The target is protein TonB from Flavobacterium.

Target sequence: MKHVFLFLMFLATTAIFAQDENFPVEETVYRDSIVDVQPEFPGGIDEFYKFFYAQFKKPNVPSFVDKIMLSFVVEKDGSIDDVRIVHDAGFGTADQAVEIVRQSPRWTPGSKDGQPVRVLHTLPIAVVTED

Starting binder sequence: MEFKKASKEEAEELVKKAKEGKLKFKSAKDLGGDMIILKYEDEELKIFFVYLKTNGKWKPTVVLVSNN

Predicted complex (target, then binder):
């Protein structure tokens, strides 16, 4: 009885090792500096700024001029993931910018050697307010 | 009043007005060496010209406008 159980456990472990192709591998995220074609908002950067500033609400604070810097992954299907704040202009502006970017339509993915790839994209956004 | 993106045609006209001295320069702000924002105005508008540094050169990106 004990030897049969140990033998069956041994067979189970050998079957698991035969499935090394099932070992999880996270796909590479490329920096935008090394891709052949950069990811792009549909219609280009002008359409992105139109989309962004149509929704952006200035904070109720003294006037200032600053920037927000976001980074995010543009997936191979153009979806946006892992949105992070690299630089915050303050007053809740970066959090608002994150939400606006998360509501993007699908982007055109970046490519390398003719294939769509995951790209870490960095996006500077001007924040201007006047009282 | 919120600032909004100027159209391509409006942006070109505003750049022309700035070059001709028809807008009052108010300020220039360098944001970390990679973005410069130029503020101009006239009696009706406040205008921000936004430039990004790409490959060592300043390139225009967007013009933001608001009524006074």
């Amino acid at each position: 009885m004990k030897h049969v159980f140990l033998f069956l456990m041994f067979l189970a472990t050998t079957a698991i090792f035969a499935q090394d192709e099932n070992f999880p591998v996270e796909e590479t995220v490329y920096r935008d500096s090394i891709v052949d074609v950069q990811p792009e908002f549909p219609g280009g950067i002008d359409e992105f700024y139109k989309f962004f500033y149509a929704q952006f609400k200035k904070p109720n604070v003294p006037s200032f001029v600053d920037k927000i810097m976001l980074s995010f992954v543009v997936e191979k299907d153009g979806s946006i993931d892992d949105v992070r704040i690299v630089h915050d202009a303050g007053f809740g502006t970066a959090d608002q910018a994150v939400e606006i970017v998360r509501q993007s339509p699908r982007w055109t993915p970046g490519s390398k050697d003719g294939q769509p790839v995951r790209v870490l994209h960095t996006l500077p956004i001007a924040v201007v307010t006047e009282d | 009043m919120e600032f909004k993106k100027a159209s391509k045609e409006e942006a070109e006209e505003l750049v022309k007005k700035a070059k001709e001295g028809k807008l009052k320069f108010k300020s220039a702000k360098d944001l970390g060496g990679d973005m410069i924002i130029l503020k101009y105005e006239d009696e009706e508008l406040k205008i921000f010209f936004v430039y990004l540094k790409t490959n060592g050169k300043w390139k225009p990106t967007v013009v933001l406008v608001s009524n006074n």

All structures and effects on binding described here come from a structure prediction model's assessment of the interface, and none is measured.

## Variant 1: F48R

The starting design is the first incumbent, the best binder so far. Its Phe48 lies in the third strand, against target Val65, Val128 and Glu130. F48R probably leaves the binder holding the target less tightly, and the incumbent stays. The model cannot place the variant with confidence. A charged side chain is likely a poor substitute for a ring beside two valines.

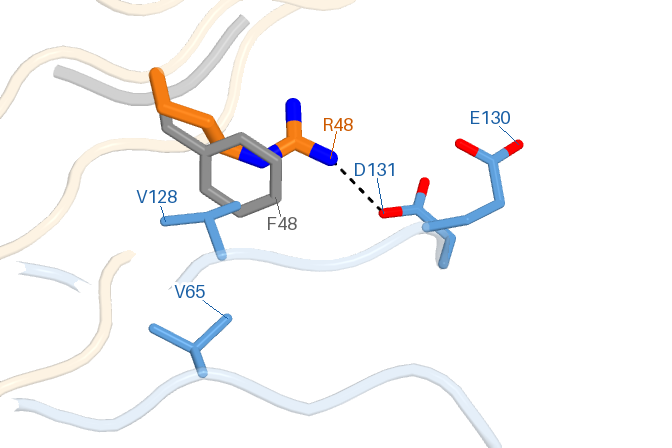
F48R near target Val65, Val128 and Glu130, with the old side chain in gray, the new one in orange and target residues in blue. Each close-up shows one of several predicted models, with close polar atoms joined by dashes; some don't hold up in repeat predictions, and the text doesn't count them.

## Variant 2: E2R/V50P

Binder Glu2, in the N-terminal loop, touches target Lys58, and Val50, in the third strand, touches target Ala126. The model suggests that E2R/V50P hinders recognition of the target, so neither replacement is kept. No reliable complex emerges. Arginine may repel the lysine and proline may disrupt the strand, but their effects cannot be separated.

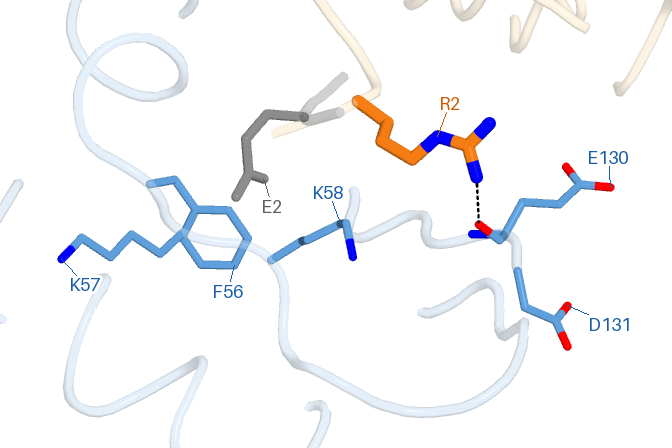
E2R near target Lys57, Lys58 and Glu130.

## Variant 3: L64N

Leu64, in the binder's fourth strand, rests against target Tyr53 and Val128. With L64N, the predicted complex seems much more loosely bound, and the incumbent stands. The binder's placement becomes uncertain, plausibly because a polar amide cannot replace the hydrophobic contact with these two residues.

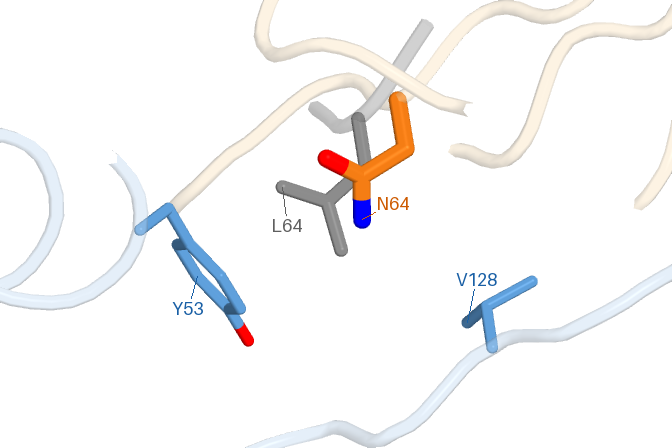
L64N beside target Tyr53 and Val128.

## Variant 4: L52V

Leu52, in the binder's third strand, contacts target Pro124. The computed verdict on L52V is neutral, and leucine stays. Valine still reaches the proline, while binder Met35 picks up target Ile125. A smaller aliphatic side chain appears sufficient here.

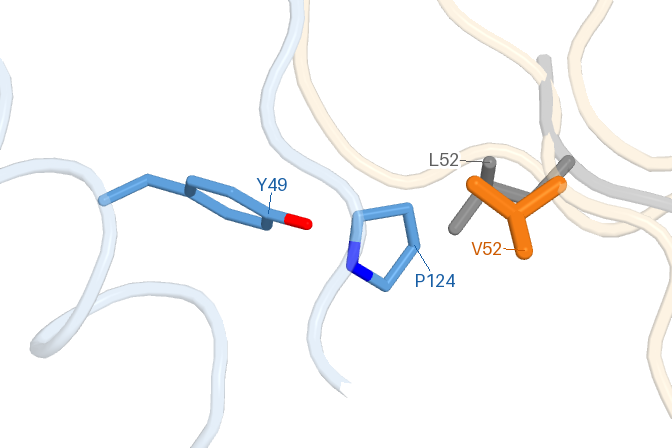
L52V with target Tyr49 and Pro124.

## Variant 5: L64F

This replacement puts an aromatic ring where binder Leu64 meets target Tyr53 and Val128. L64F probably weakens binding and is not adopted. The variant has no dependable binding mode, so contacts offer no explanation. Since the position remains hydrophobic, the difficulty may be the ring's fit in this particular design.

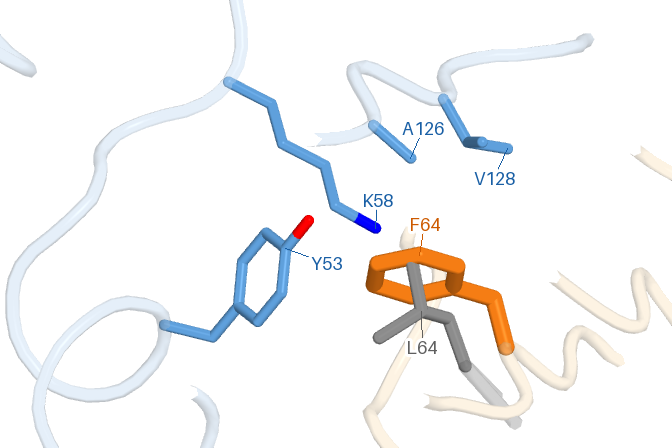
L64F among target Tyr53, Ala126 and Val128.

## Variant 6: K46F

Lys46, in the binder's third strand, lies along target Glu130 and forms a salt bridge with it. The model suggests that K46F enhances recognition of the target, and this variant becomes the incumbent. Phenylalanine keeps the contact without the charge pair. That bridge may be dispensable because binder Lys39 also pairs with the glutamate, though this does not explain the gain.

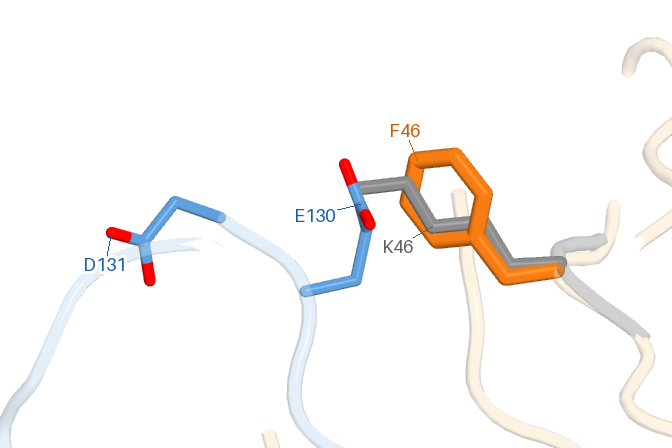
K46F next to target Glu130 and Asp131.

## Variant 7: D34S/K39E/V50I

Binder Asp34, in a loop, forms a salt bridge with target Lys67, and Lys39, in the second strand, forms one with target Glu130. Binder Val50 touches target Ala126. With D34S/K39E/V50I, the modelled complex seems far looser, and all three replacements are dropped. No confident arrangement is found. Removing both charge pairs and placing an acid near the target's glutamate could account for this, although no replacement is isolated.

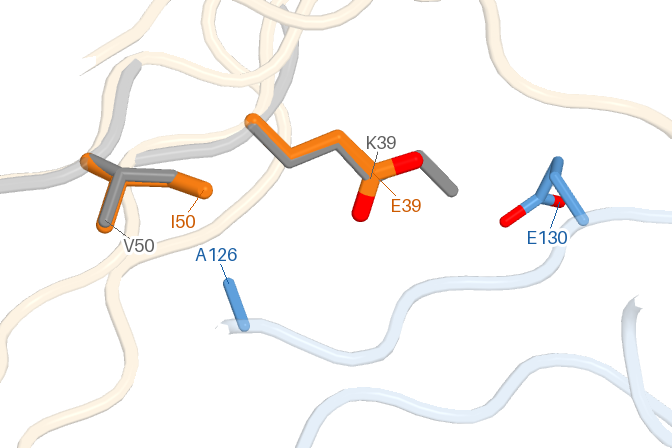
V50I and K39E laid onto the earlier design's pose, with target Ala126 and Glu130.

## Variant 8: L31Y/D34A/F48N

Leu31, in the binder's first strand, touches target Asp66 and Lys67 and makes a backbone hydrogen bond to the latter. Binder Asp34 pairs with the same lysine, and Phe48 covers target Val65 and Val128. The predicted verdict on L31Y/D34A/F48N is a large loss, leaving the incumbent in place. The model cannot settle on a complex. The missing acid, the polar residue at 48 and the bulkier one at 31 may each contribute.

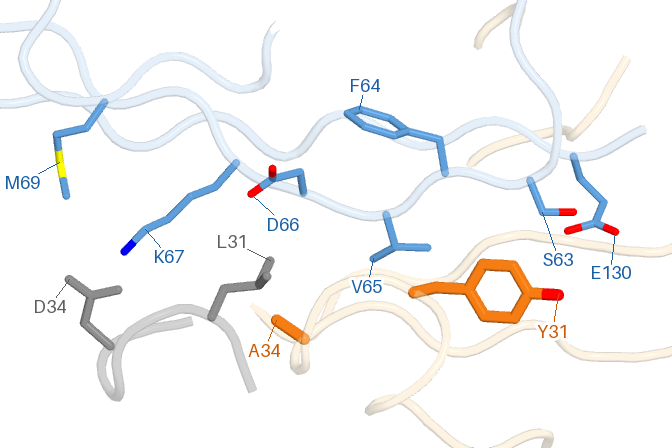
L31Y and D34A laid onto the earlier design's pose, near target Val65, Asp66 and Lys67.

## Variant 9: V65P

The binder's own Val65, in its fourth strand, makes no steady contact with the target. V65P probably leaves the binder attached less tightly and is set aside. Its position on the target is unresolved. Proline lacks a backbone amide hydrogen and may distort the strand that presents neighboring Leu64.

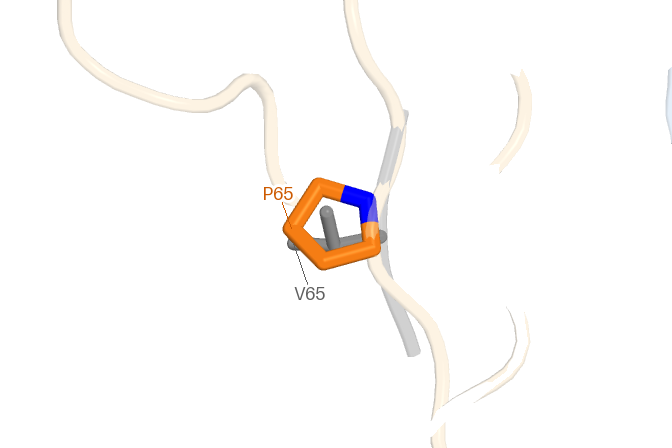
V65P, with no target residue close enough to be drawn.

## Variant 10: K5L/K17L/F46H

Lys5, in the binder's N-terminal loop, lies against Asp46, Tyr49 and Lys50 of a target helix and forms a salt bridge with the aspartate. Binder Lys17, in the helix, has no steady target contact, and Phe46 touches target Glu130. The model suggests that K5L/K17L/F46H greatly enhances recognition, and all three replacements enter the incumbent.

Leu5 contacts target Tyr49, Lys50 and Tyr53, Leu17 stays clear of the target, and His46 only grazes target Glu130. Binder Met1 gains a backbone-to-backbone hydrogen bond with that glutamate. Meanwhile, binder Glu2 leaves target Lys57 and Lys58, and Ile37 leaves target Ala126. Leucine plausibly suits the two tyrosines, but no single replacement can be credited.

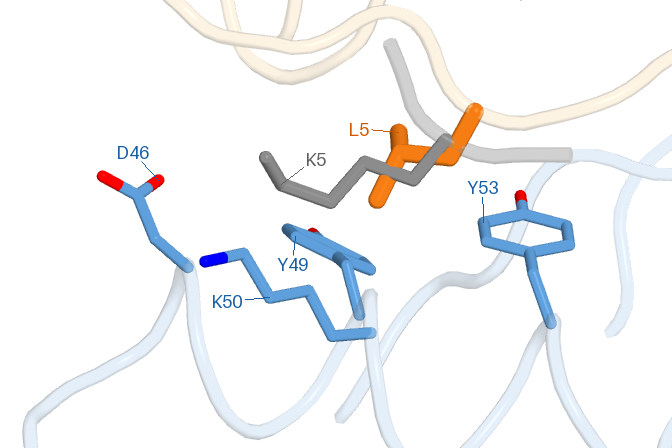
K5L beside target Asp46, Tyr49, Lys50 and Tyr53.

## Variant 11: G33D/L64F

Binder Gly33 sits in a loop without steady target contact, while Leu64 still meets target Tyr53 and Val128. With G33D/L64F, the predicted complex seems more tightly bound, and the variant becomes the incumbent.

Phe64 keeps both partners, and Asp33 finds none. Binder Leu52 and Thr61 now reach target Tyr49, with Thr61 also touching target Ile45. Binder Leu5 loses target Tyr49, and Phe3 loses target Val128 and Thr129. Because L64F alone is unfavorable in variant 5, its effect may depend on Asp33 or on the replacements adopted since, or the gain may come from Asp33 itself.

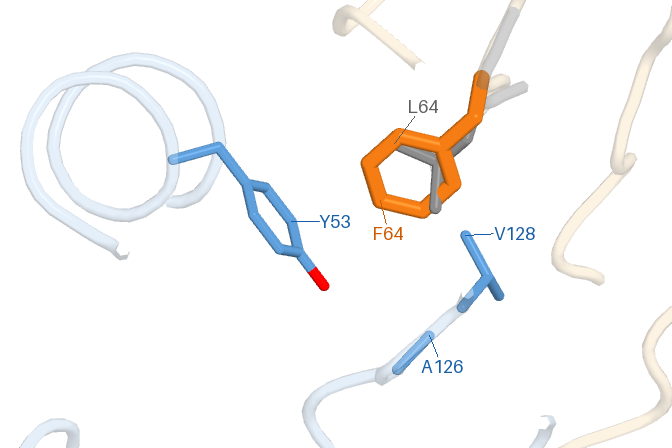
L64F with target Tyr53, Ala126 and Val128.

## Variant 12: L52F

In the incumbent, binder Leu52 contacts target Tyr49. The computed verdict on L52F is a large loss, so leucine remains. The ring touches both target Tyr49 and Pro124, and binder Ile37 gains target Val128. These added contacts do not explain the result. Given the earlier tolerance of valine, the site may have too little room for a ring.

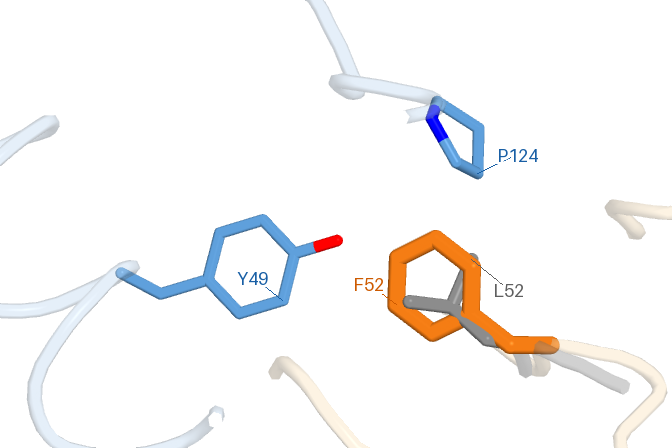
L52F near target Tyr49 and Pro124.

## Variant 13: I37F

Ile37, in the binder's second strand, rests against target Val65. I37F probably leaves the binder holding the target far less tightly and is discarded.

Phe37 reaches target Val65 and Val128, binder Phe3 gains target Lys58 and Val128, and Leu31 shifts its packing from target Lys67 to Val65. Binder Lys29 no longer lies against that valine, and Met1 loses its hydrogen bond to target Glu130. The larger side chain appears to displace its neighbors.

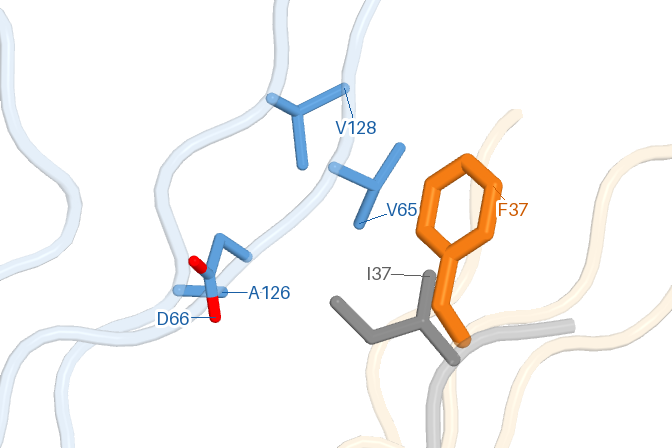
I37F among target Val65, Ala126 and Val128.

## Variant 14: K8R/F48Y

Lys8, in the binder's helix, forms a salt bridge with target Asp46, and binder Phe48 covers target Val65 and Val128. The model suggests that K8R/F48Y leaves recognition essentially unchanged, and the incumbent is retained.

Arg8 preserves the bridge, while Tyr48 keeps both valines and adds a hydrogen bond to target Glu130. Binder Met1 loses its backbone bond to that glutamate, and Leu52 regains target Pro124. Conserving the charge and the ring likely preserves what matters at both positions.

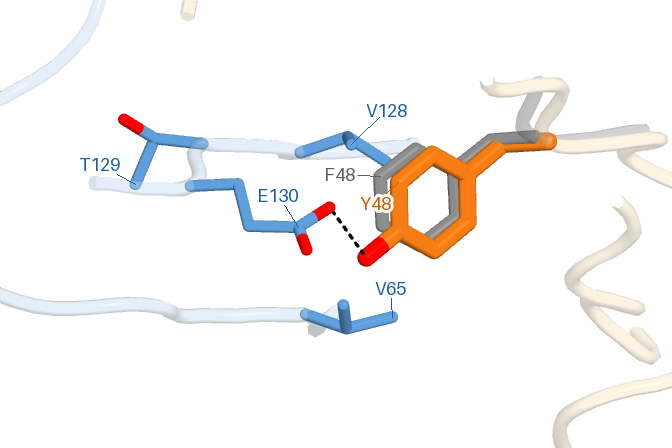
F48Y with target Val65, Val128 and Glu130.

## Variant 15: M35A/F64N

Met35, in the binder's second strand, spans target Lys67, Pro124, Ile125 and Ala126. Binder Phe64 meets target Tyr53 and Val128. With M35A/F64N, the modelled complex seems much more loosely bound, and neither replacement is kept. The model has no firm placement for the binder. Both changes remove hydrophobic surface, but asparagine at 64 is already costly alone in variant 3, so the share of M35A is unknown.

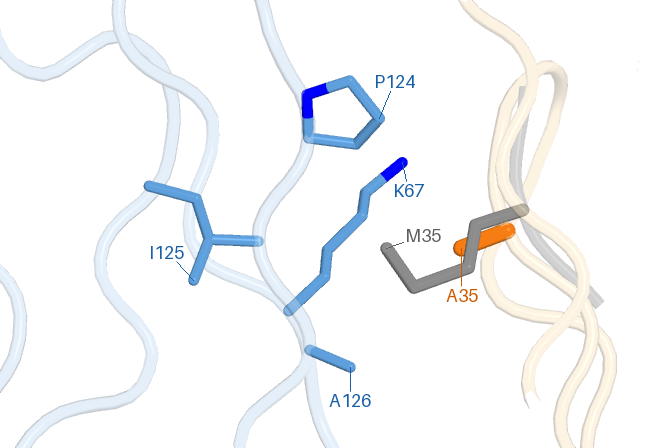
M35A beside target Lys67, Pro124, Ile125 and Ala126.

## Variant 16: M1A/I37F

Binder Met1 touches target Glu130 and Asp131 and forms a backbone hydrogen bond with the glutamate. Binder Ile37 contacts target Val65. The predicted verdict on M1A/I37F is a large loss, and the incumbent holds.

Ala1 has no steady partner. Phe37 again adds target Val128, with binder Phe3 and Leu31 gaining the same contacts as in variant 13. Binder Asp34 and Met35 lose target Lys67, and Phe48 loses target Val65. Crowding by Phe37 may suffice to explain the loss.

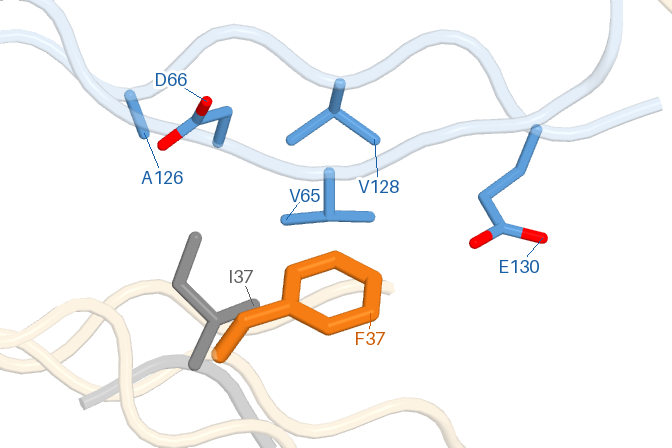
I37F near target Val65, Val128 and Glu130.

## Variant 17: K29R

Lys29, in the binder's first strand, lies against target Val65 and hydrogen-bonds to its backbone. K29R probably leaves binding about as tight as before, and lysine stays. Arginine reproduces both interactions, and binder Val62 gains target Tyr53. Either long side chain with a hydrogen bond donor at its tip seems to serve.

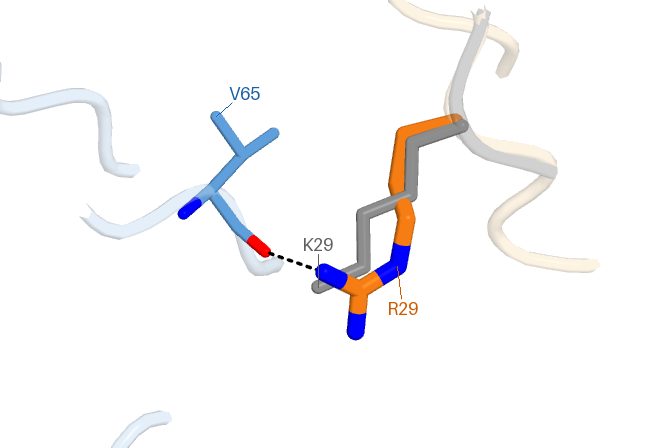
K29R next to target Val65.

## Variant 18: K29I/I37Y

Binder Lys29 and Ile37 both touch target Val65, the lysine also bonding to its backbone. The model suggests that K29I/I37Y severely hinders recognition, and the pair is rejected. No trustworthy complex is obtained. Isoleucine cannot supply the side-chain hydrogen bond, and tyrosine may crowd position 37 as phenylalanine appears to, but neither is tested alone.

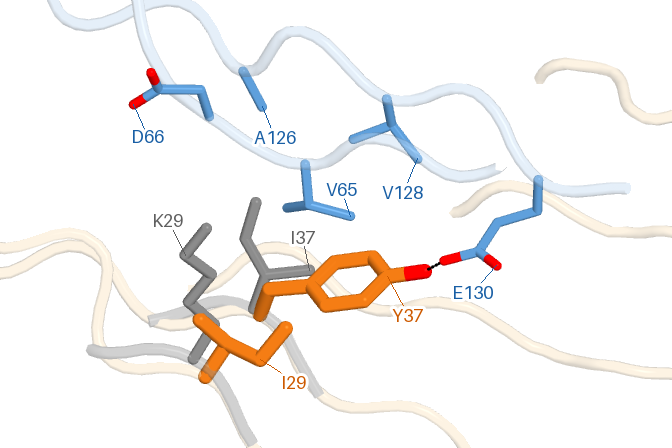
I37Y and K29I near target Val65, Asp66 and Val128.

## What the predictions favor

The best design is variant 11, which carries K5L/K17L/G33D/K46H/L64F relative to the start. It is predicted to bind far better, with a confidently modelled interface.

Final binder sequence: MEFKLASKEEAEELVKLAKEGKLKFKSAKDLGDDMIILKYEDEELHIFFVYLKTNGKWKPTVVFVSNN

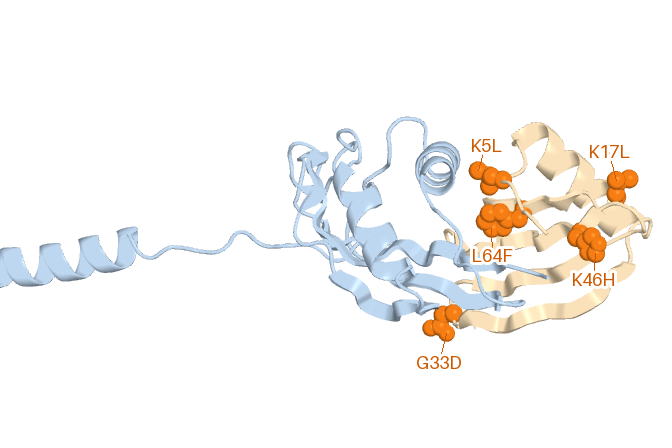
The final complex, with the target in pale blue, the binder in pale orange and side chains that differ from the start as orange spheres.

The predictions favor a hydrophobic binder sheet with side chains of the right size. Position 48 takes phenylalanine or tyrosine over target Val65 and Val128. Position 64 needs a hydrophobic residue against target Tyr53 and Val128, with phenylalanine succeeding only alongside other replacements. Aliphatic residues suit position 37, where isoleucine meets target Val65, and position 52, where leucine or valine lies near target Tyr49 and Pro124. Binder Met35 and Val50 cover the target strand around Ala126, and Leu5 meets the target helix, although none is tested alone.

Around this core, the favored design pairs a basic residue at binder position 8 with target Asp46, binder Asp34 with target Lys67, and binder Lys39 with target Glu130. Lysine or arginine at 29 bonds to the backbone of target Val65, and binder Met1 and Leu31 add hydrogen bonds through their own backbones. Binder position 46 needs no salt bridge.

The predictions disfavor arginine or asparagine in the hydrophobic core, rings at 37 and 52, and proline in the strands. They also favor fit over added contacts, since phenylalanine at either 37 or 52 touches more of the target yet is predicted to bind far less tightly.